# An antibody Fv against a hemerythrin-like protein

The surface this antibody covered was a mostly helical face of a hemerythrin-like domain-containing protein from Pseudoduganella. It mixed charged side chains with hydrophobic patches, and a loop near the N-terminus formed one edge.

The target sequence was: MEQQCLPADMVLGEPTLDTAHGKTFAALVNTLALPEDQFMAAYGDVVDGIETDFRYEEQLMESFQCPDAALHRAQHARMLAGLHHAESALMQGDADPAHRALRALVDWLPFHIVTQDRHLLRMVRQGNGAAPVPAY

The starting Fv was: VH: EVQLVESGGGLVQPGGSLRLSCAASGFTDIFQYDHWVRQAPGKGLEWVASIYAFLGGTYYADSVKGRFTISADTSKNTAYLQMNSLRAEDTAVYYCARDKSSHYFAYWGQGTLVTVSS VL: DIQMTQSPSSLSASVGDRVTITCRASQSVYVFLAWYQQKPGKAPKLLIYSANRLQSGVPSRFSGSRSGTDFTLTISSLQPEDFATYYCQQLLSSPYTFGQGTKVEIK

The two are predicted to dock like this:
Amino acid sequence: MEQQCLPADMVLGEPTLDTAHGKTFAALVNTLALPEDQFMAAYGDVVDGIETDFRYEEQLMESFQCPDAALHRAQHARMLAGLHHAESALMQGDADPAHRALRALVDWLPFHIVTQDRHLLRMVRQGNGAAPVPAY
Amino acid sequence: EVQLVESGGGLVQPGGSLRLSCAASGFTDIFQYDHWVRQAPGKGLEWVASIYAFLGGTYYADSVKGRFTISADTSKNTAYLQMNSLRAEDTAVYYCARDKSSHYFAYWGQGTLVTVSS
Amino acid sequence: DIQMTQSPSSLSASVGDRVTITCRASQSVYVFLAWYQQKPGKAPKLLIYSANRLQSGVPSRFSGSRSGTDFTLTISSLQPEDFATYYCQQLLSSPYTFGQGTKVEIK
């Protein structure tokens, strides 16, 4: 099994977030490399993981009353809508939208992390100091 | 089938600005990325910038960060490259490219020449 | 940044020859690698994507392979229309770097 290294651009320096981001990135890359018959089964699990991560981040934003939460939530909602649209096509036998969706996310996730999640962490640390963020 | 047409190239003085356009026709979806790649005369290909218009993700080569801005208007199926503070080393043919399915840069425009000189 | 090193920089071959061009990534890019052909005055044309998948409309004499971080483009029987410059590109993460190119000349 190939070892997945979290790209340096994605490292925030917070162990809980960095671990979750690393697992999500590895899942994306590994799922895209799967044979077609395994890809279809793995797609749903990747989407579930992403939904869990986005829900956690939104709970943090609510708990710390982050002022830019609306933009961050909108990005989550638009990506999830795309993933669910692709899942509908996959269930009808068309895997191309699902492959495109995961490929887009491999490129987009680092951008999202260094822009929105880094900002979220900064806001959390203003309200919580250097204490670890809550567990999932 | 996707077709791409660049426009907006020309002659400009150092420190000047140009805006390139990449007008696309044909298929679009919410997962597509648009790219700019340049090639200086007699040199190889250099990736310049990419945009994920659906979510606003933007990506730049270090050589152009802070000077170039990529944008898109999805209603017009068009990507843009705003080039400011141009330098002689920015002289190149600029290509736009678009992905399809799981492979990037499947569709390319014809290129537009940008010449930066006094 | 992921560096892509192509070899050779140029080569000459006869029509009918088997030609190989290699590209080495400075770190793993998995299968996220593409090969392009460019003729003078023209835009690049995608030949191979995902390391070994042939783009639609590309002749079957072109093939790609991967061994770790080493990637190979093969032309099984060189044709007159195949003299061009060839580029690899990694597509795992930005910056999406190209190799420096390999010019193929027909003797």

Every structure and every effect on binding described here was predicted by computer, not measured. Numbering is sequential along each chain. Antibody residues carry VH or VL, and all others belong to the target.

At the start, VH Asp29 and VH Asp99 formed salt bridges with Arg100, while VH Phe31 lay against Gly82, Arg100, Ala101 and Ala104. Several antibody tyrosines surrounded Asp107, and VL Arg66 paired with Glu2. Each mutant was built on the best design so far, which we will call the working design.

## The helical face and its rim

The first mutant, VH Tyr33Asn + VH Phe54Tyr + VL Phe32Ile, was expected to reduce affinity sharply. VH Tyr33 had hydrogen-bonded to the backbone of Ala104 and Trp108, VH Phe54 had rested on Arg78, and VL Phe32 had covered Val29, Leu32 and Arg103. Losing two rings may have left gaps, but there was no reliable model of the complex to inspect.

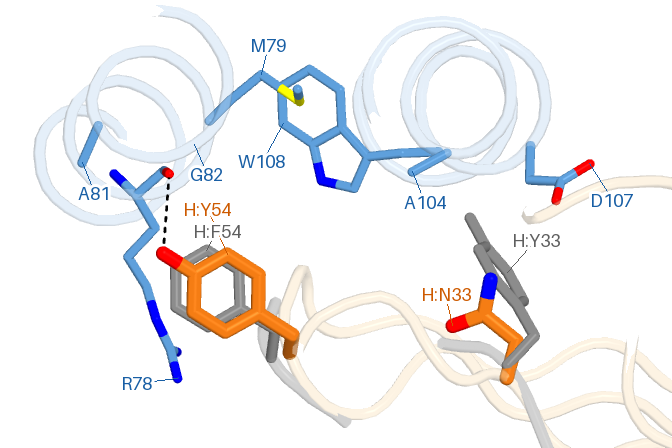
VH Phe54Tyr and VH Tyr33Asn near Arg78, Ala104 and Trp108, with old side chains gray, new ones orange and target residues blue. The close-ups each come from a single predicted structure, whose polar contacts are dashed; the description keeps to bonds found in a majority of the models.

VH Leu55Met + VL Ser28Lys + VL Tyr96Asn was also expected to reduce affinity greatly. VH Leu55 had nestled among Arg78, Met79 and Trp108, while VL Ser28 and VL Tyr96 had hydrogen-bonded to Glu2 and Asp107, respectively. Lysine near a glutamate looked reasonable, but the mutant could not be placed with confidence.

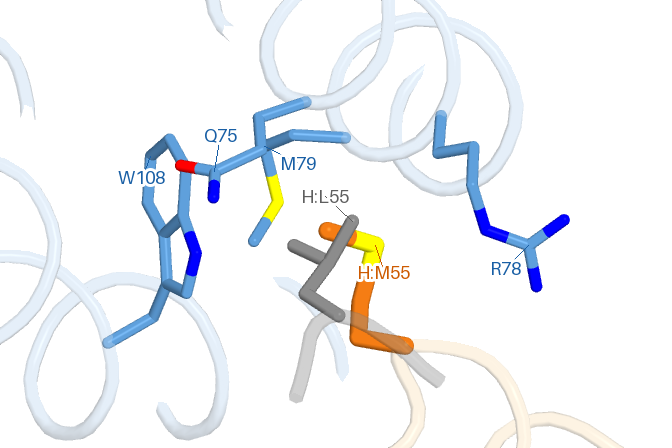
VH Leu55Met beside Arg78, Met79 and Trp108.

With VH Leu55Tyr + VH Tyr104Lys + VL Leu92Ile, predicted affinity fell steeply. VH Tyr104 had lain against Arg103 and hydrogen-bonded to Asp107, whereas VL Leu92 had only grazed that helix. Arg103 might have repelled the lysine, or the new tyrosine might have been crowded, though no dependable structure emerged.

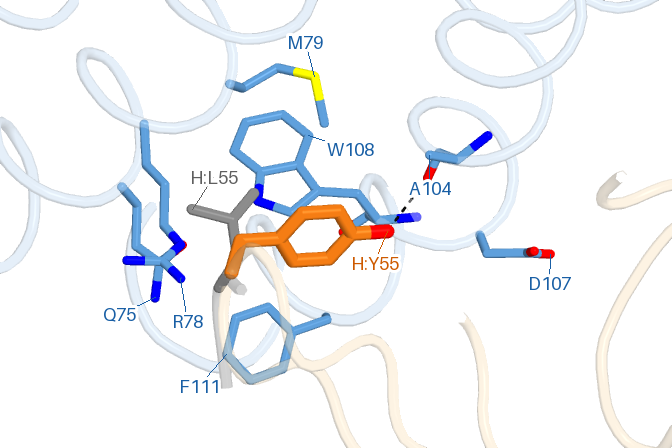
VH Leu55Tyr among Arg78, Met79, Trp108 and Phe111.

VH Gly57Asn + VH Ser101Arg + VL Phe32Gln was expected to reduce affinity severely, and its placement was uncertain. The backbone of VH Ser101 had bonded to Arg100, so arginine there risked bringing like charges together. Glutamine also put a polar group where a ring had covered Val29 and Leu32.

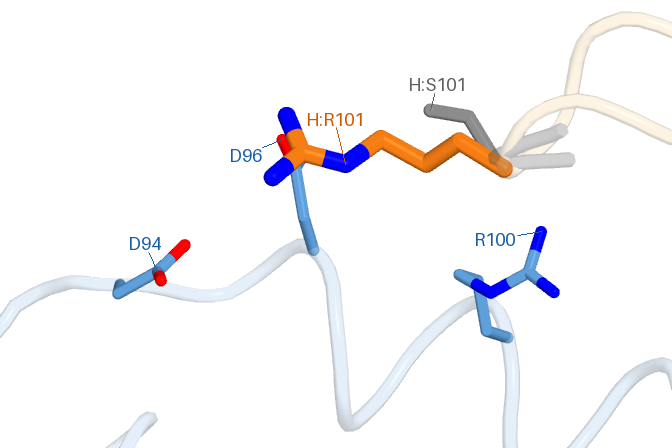
VH Ser101Arg, laid onto the earlier design's pose, near Asp94, Asp96 and Arg100.

## The patches around Val29 and Asp107

For VH Gly57Ile + VL Val31Tyr + VL Tyr96Trp, the prediction was a large reduction in affinity. VH Gly57 had merely brushed Phe111, VL Val31 had lacked a lasting contact, and VL Tyr96 had bonded to Asp107. All three residues grew, but without a trustworthy complex the cause remained unclear.

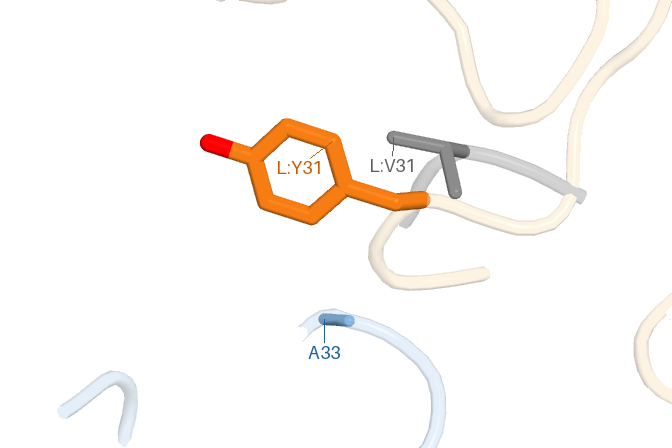
VL Val31Tyr beside Ala33.

VL Val31Tyr + VL Phe32Leu was expected to enhance affinity, and it became the working design. The tyrosine reached Ala33, while the leucine kept Val29 but gave up Leu32 and Arg103. Elsewhere, VH Ser101 gained a hydrogen bond to Asp96, and packing around Arg100 increased. The tyrosine's longer reach plausibly helped, although neither change was tested alone.

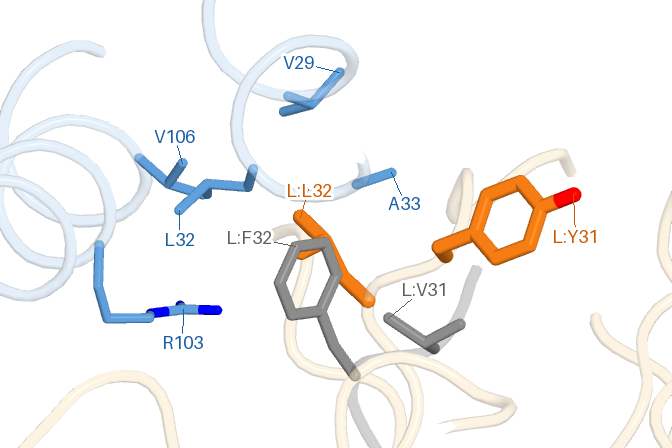
VL Phe32Leu and VL Val31Tyr with Val29, Leu32, Ala33 and Arg103.

Next came VH Tyr33Lys + VH Gly57Ile + VL Tyr96Trp, which was expected to enhance affinity further and was carried forward. The lysine exchanged hydrogen bonds to the target's backbone for a salt bridge with Asp107, despite lying near the positive Arg103. The isoleucine settled against Trp108, and the tryptophan leaned on Asp107 where tyrosine had hydrogen-bonded.

The working design now held all three changes of the fifth mutant, which had fared badly. Their value apparently depended on their surroundings, perhaps because the lysine gave Asp107 a replacement polar partner.

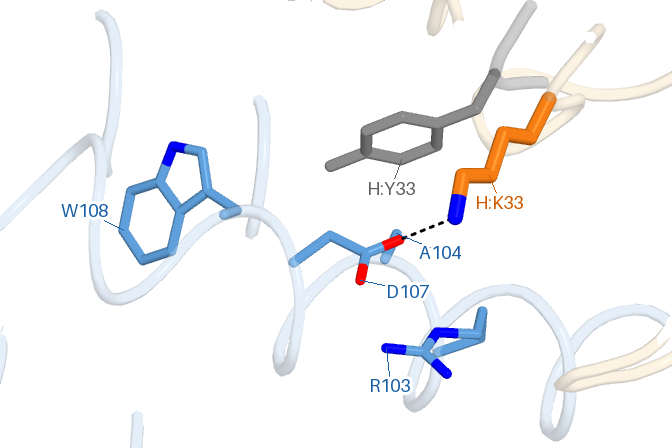
VH Tyr33Lys with Arg103, Ala104, Asp107 and Trp108.

VH Ala53Pro + VL Leu32Phe + VL Arg53Lys enhanced predicted affinity, and all three changes were kept. The restored phenylalanine covered Leu32 as well as Val29. VL Lys53 lost the arginine's hydrogen bond to the Ala33 backbone, but VL Tyr31 now bonded to the backbone of both Val29 and Ala33. VH position 53 had no lasting contact before or after, so any benefit from proline, such as a stiffer loop, was presumably indirect.

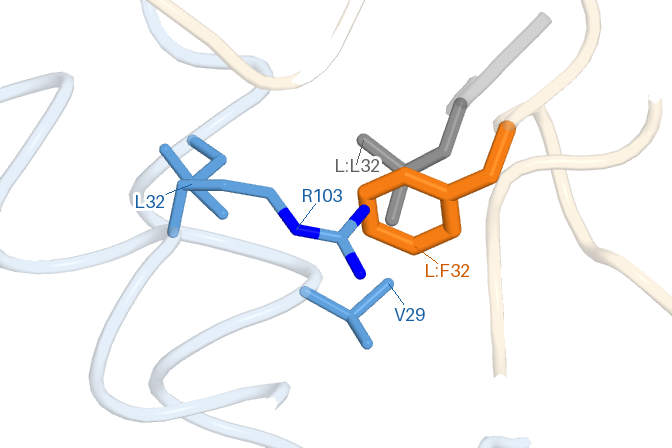
VL Leu32Phe beside Val29, Leu32 and Arg103.

## The N-terminal loop and the helices under VH

VH Ser102Asn + VL Tyr30Arg + VL Trp96Met was expected to reduce affinity greatly. VL Tyr30 had lain against Glu2, Gln4 and Phe25 and bonded to the Cys5 backbone, but arginine held none of these. Methionine lost the contact with Asp107, and VH position 102 stayed peripheral. Hydrogen bonds from VL Ser28 and VL Tyr31 vanished too, suggesting that much of CDR-L1 had loosened.

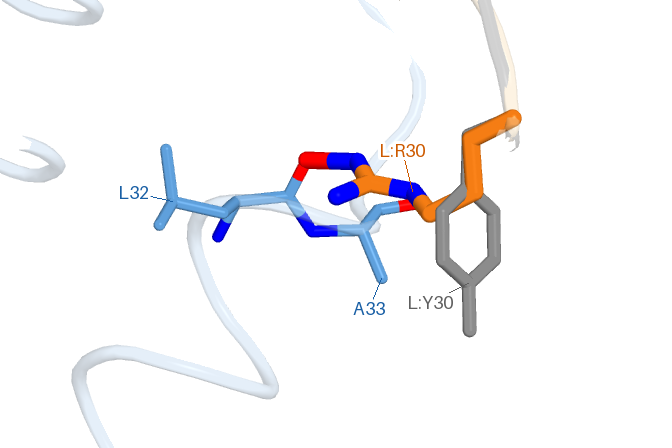
VL Tyr30Arg with Leu32 and Ala33, the old binder laid onto the new pose.

The pair VH Leu55Gly + VH Ser101Thr brought a steep drop in predicted affinity and gave no convincing complex. Glycine removed the side chain that had touched Met79. VH Ser101 had fitted against Asp96 while bonding backbone to backbone with Arg100, a close arrangement that threonine's extra methyl group may have disturbed.

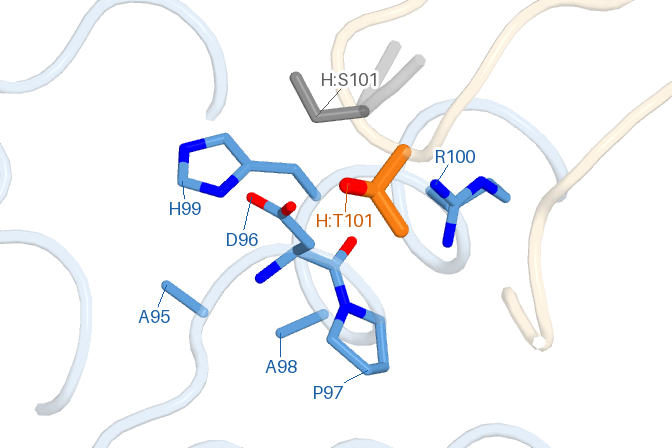
VH Ser101Thr, laid onto the earlier design's pose, near Asp96, Pro97 and Arg100.

VH Leu55Ile + VH Ile57Tyr + VH His103Asp was expected to reduce affinity. The new contacts looked attractive: isoleucine kept Met79, tyrosine kept Trp108 and Phe111 and added a hydrogen bond to Trp108, and aspartate formed a salt bridge with Arg103. However, the aspartate also sat near Asp107, and VL Ser28 lost its bond to Glu2. Repulsion and small losses elsewhere may have outweighed the gains.

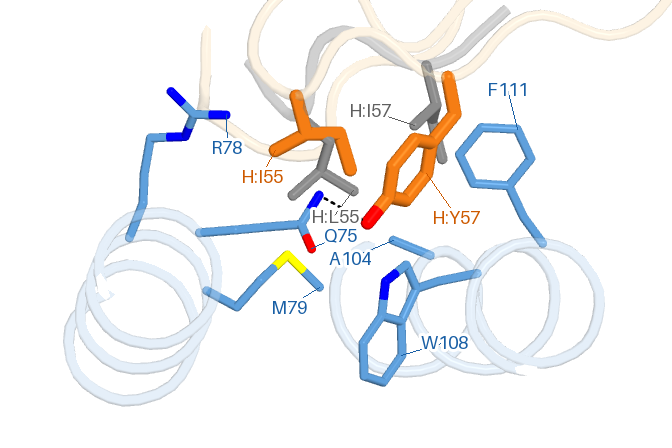
VH Ile57Tyr and VH Leu55Ile with Met79, Trp108 and Phe111.

With VH Phe54Lys + VL Tyr30Ile + VL Phe32Met, much weaker binding was expected. The changes removed rings from Arg78, the N-terminal loop and the patch at Val29 and Leu32. The new geometry was unresolved, but lost aromatic surface and a lysine facing Arg78 were both plausible costs.

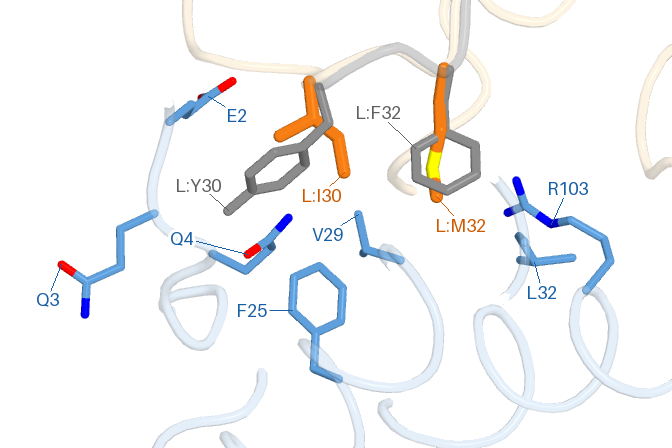
VL Tyr30Ile and VL Phe32Met, laid onto the earlier design's pose, near Glu2, Phe25, Val29 and Leu32.

VL Ser28Asp + VL Tyr31Leu + VL Phe32Leu was expected to reduce affinity. Aspartate replaced a hydrogen bond to Glu2 with a like charge. VL Leu31 still touched Ala33 but had no hydroxyl for the backbone bonds, and VL Leu32 only skimmed Val29 and Arg103. Because VL Leu32 had served in an earlier working design, the other changes or the combination seemed likelier causes.

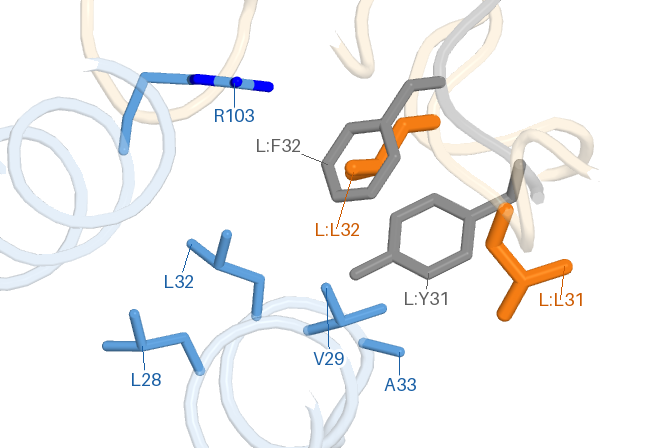
VL Tyr31Leu and VL Phe32Leu beside Val29, Leu32 and Ala33.

## Along the helix from Arg100 to Trp108

VH Tyr52Leu + VH Phe54Ser + VH Tyr59Val reduced predicted affinity. Leucine retained Ala104 but lost the hydrogen bond to Asp107, serine no longer reached Arg78, and valine lost the bond to the Asp107 backbone. VL Trp96 also slipped off Asp107, suggesting that the smaller side chains left this part of the target poorly covered.

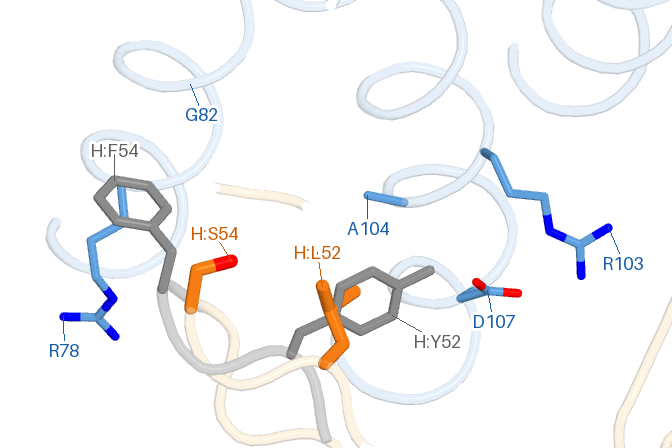
VH Tyr52Leu and VH Phe54Ser with Arg78, Ala104 and Asp107.

VH Lys33Tyr + VL Tyr31Phe + VL Trp96Tyr was expected to reduce affinity sharply, and no secure binding arrangement was found. The changes removed the charge that had paired with Asp107, the tryptophan beside it, and the hydroxyl suited to bonding with the Val29 and Ala33 backbone. Both restored tyrosines had been tolerated earlier, so context probably mattered again.

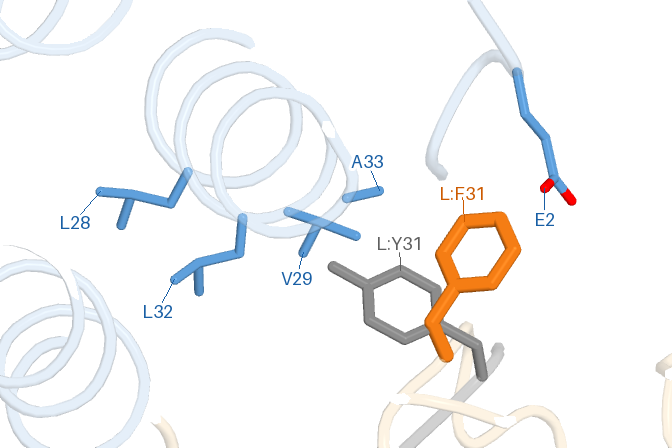
VL Tyr31Phe near Val29, Leu32 and Ala33.

For VH Asp99Ser + VH Lys100Tyr + VL Leu91Asn, a large loss of affinity was predicted. VH Asp99 had by then been only lightly touching Arg100, while VH Lys100 and VL Leu91 had used their backbones to bond to Arg100 and Arg103, respectively. New side chains might have reshaped those loops, but the model was too uncertain to tell.

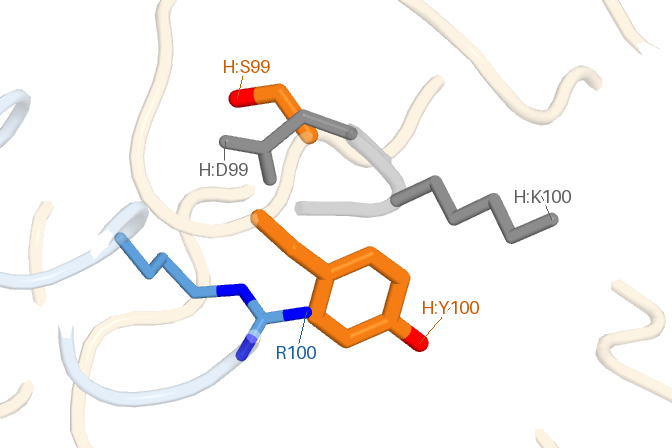
VH Lys100Tyr and VH Asp99Ser, laid onto the earlier design's pose, beside Arg100.

VH Leu55Pro + VH Tyr59Arg + VL Phe32Ile was expected to reduce affinity greatly. The old residues had engaged Met79, the Asp107 backbone, and Val29 with Leu32. Proline could have distorted CDR-H2, and branched isoleucine may have fitted poorly in place of a flat ring, though no reliable complex supported either idea.

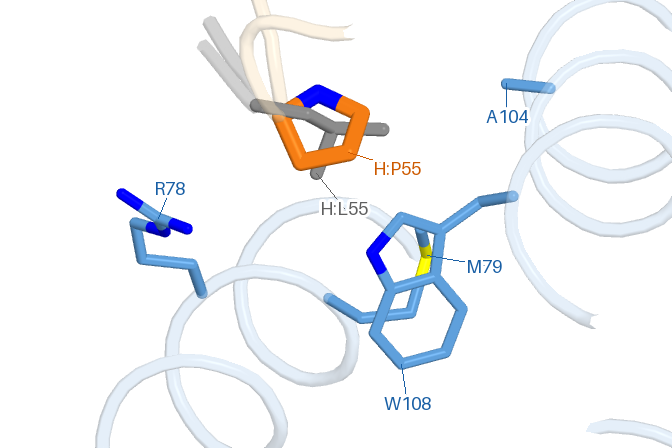
VH Leu55Pro near Arg78, Met79 and Trp108.

## The whole interface

The best design overall was the eighth mutant, which was predicted to bind far better than the start. It carried VH Tyr33Lys + VH Ala53Pro + VH Gly57Ile + VL Val31Tyr + VL Arg53Lys + VL Tyr96Trp, with VL Phe32 restored.

Its sequence was: VH: EVQLVESGGGLVQPGGSLRLSCAASGFTDIFQKDHWVRQAPGKGLEWVASIYPFLGITYYADSVKGRFTISADTSKNTAYLQMNSLRAEDTAVYYCARDKSSHYFAYWGQGTLVTVSS VL: DIQMTQSPSSLSASVGDRVTITCRASQSVYYFLAWYQQKPGKAPKLLIYSANKLQSGVPSRFSGSRSGTDFTLTISSLQPEDFATYYCQQLLSSPWTFGQGTKVEIK

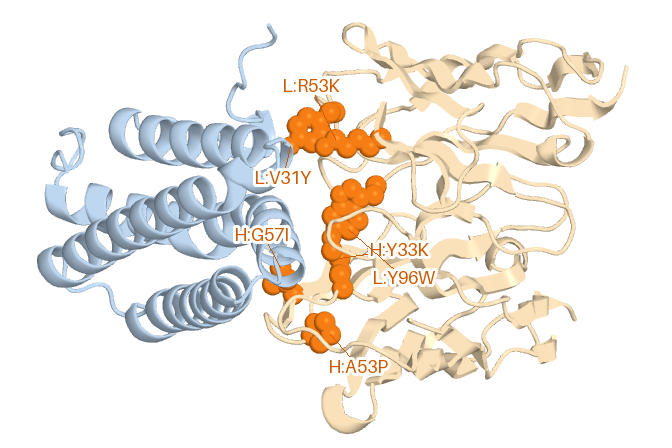
The final complex, with the target pale blue, the binder pale orange and side chains that differ from the start as orange spheres.

So what did this target want? Around Asp107, the predictions favored a positive charge at VH 33, hydrogen-bonding tyrosines at VH 52 and VH 59, and tryptophan at VL 96. Nearby, they favored hydrophobic cover, with VH Phe31 over Gly82 and Ala104, VH Phe54 on Arg78, VH Leu55 on Met79, and VH Ile57 on Trp108 and Phe111. Arg100 was held by VH Asp29 and the CDR-H3 backbone.

On the VL side, they favored aromatic rings at positions 30 to 32, with tyrosines at the first two reaching the target's backbone, while VL Ser28 and VL Arg66 met Glu2.

The predictions generally disfavored stripping several rings at once, adding acids near Glu2 or Asp107, and altering CDR-H3 residues whose backbones bonded to the target. Since changes always came in groups, these preferences applied to combinations, and a side chain that fared badly in one setting could belong to a better design in another.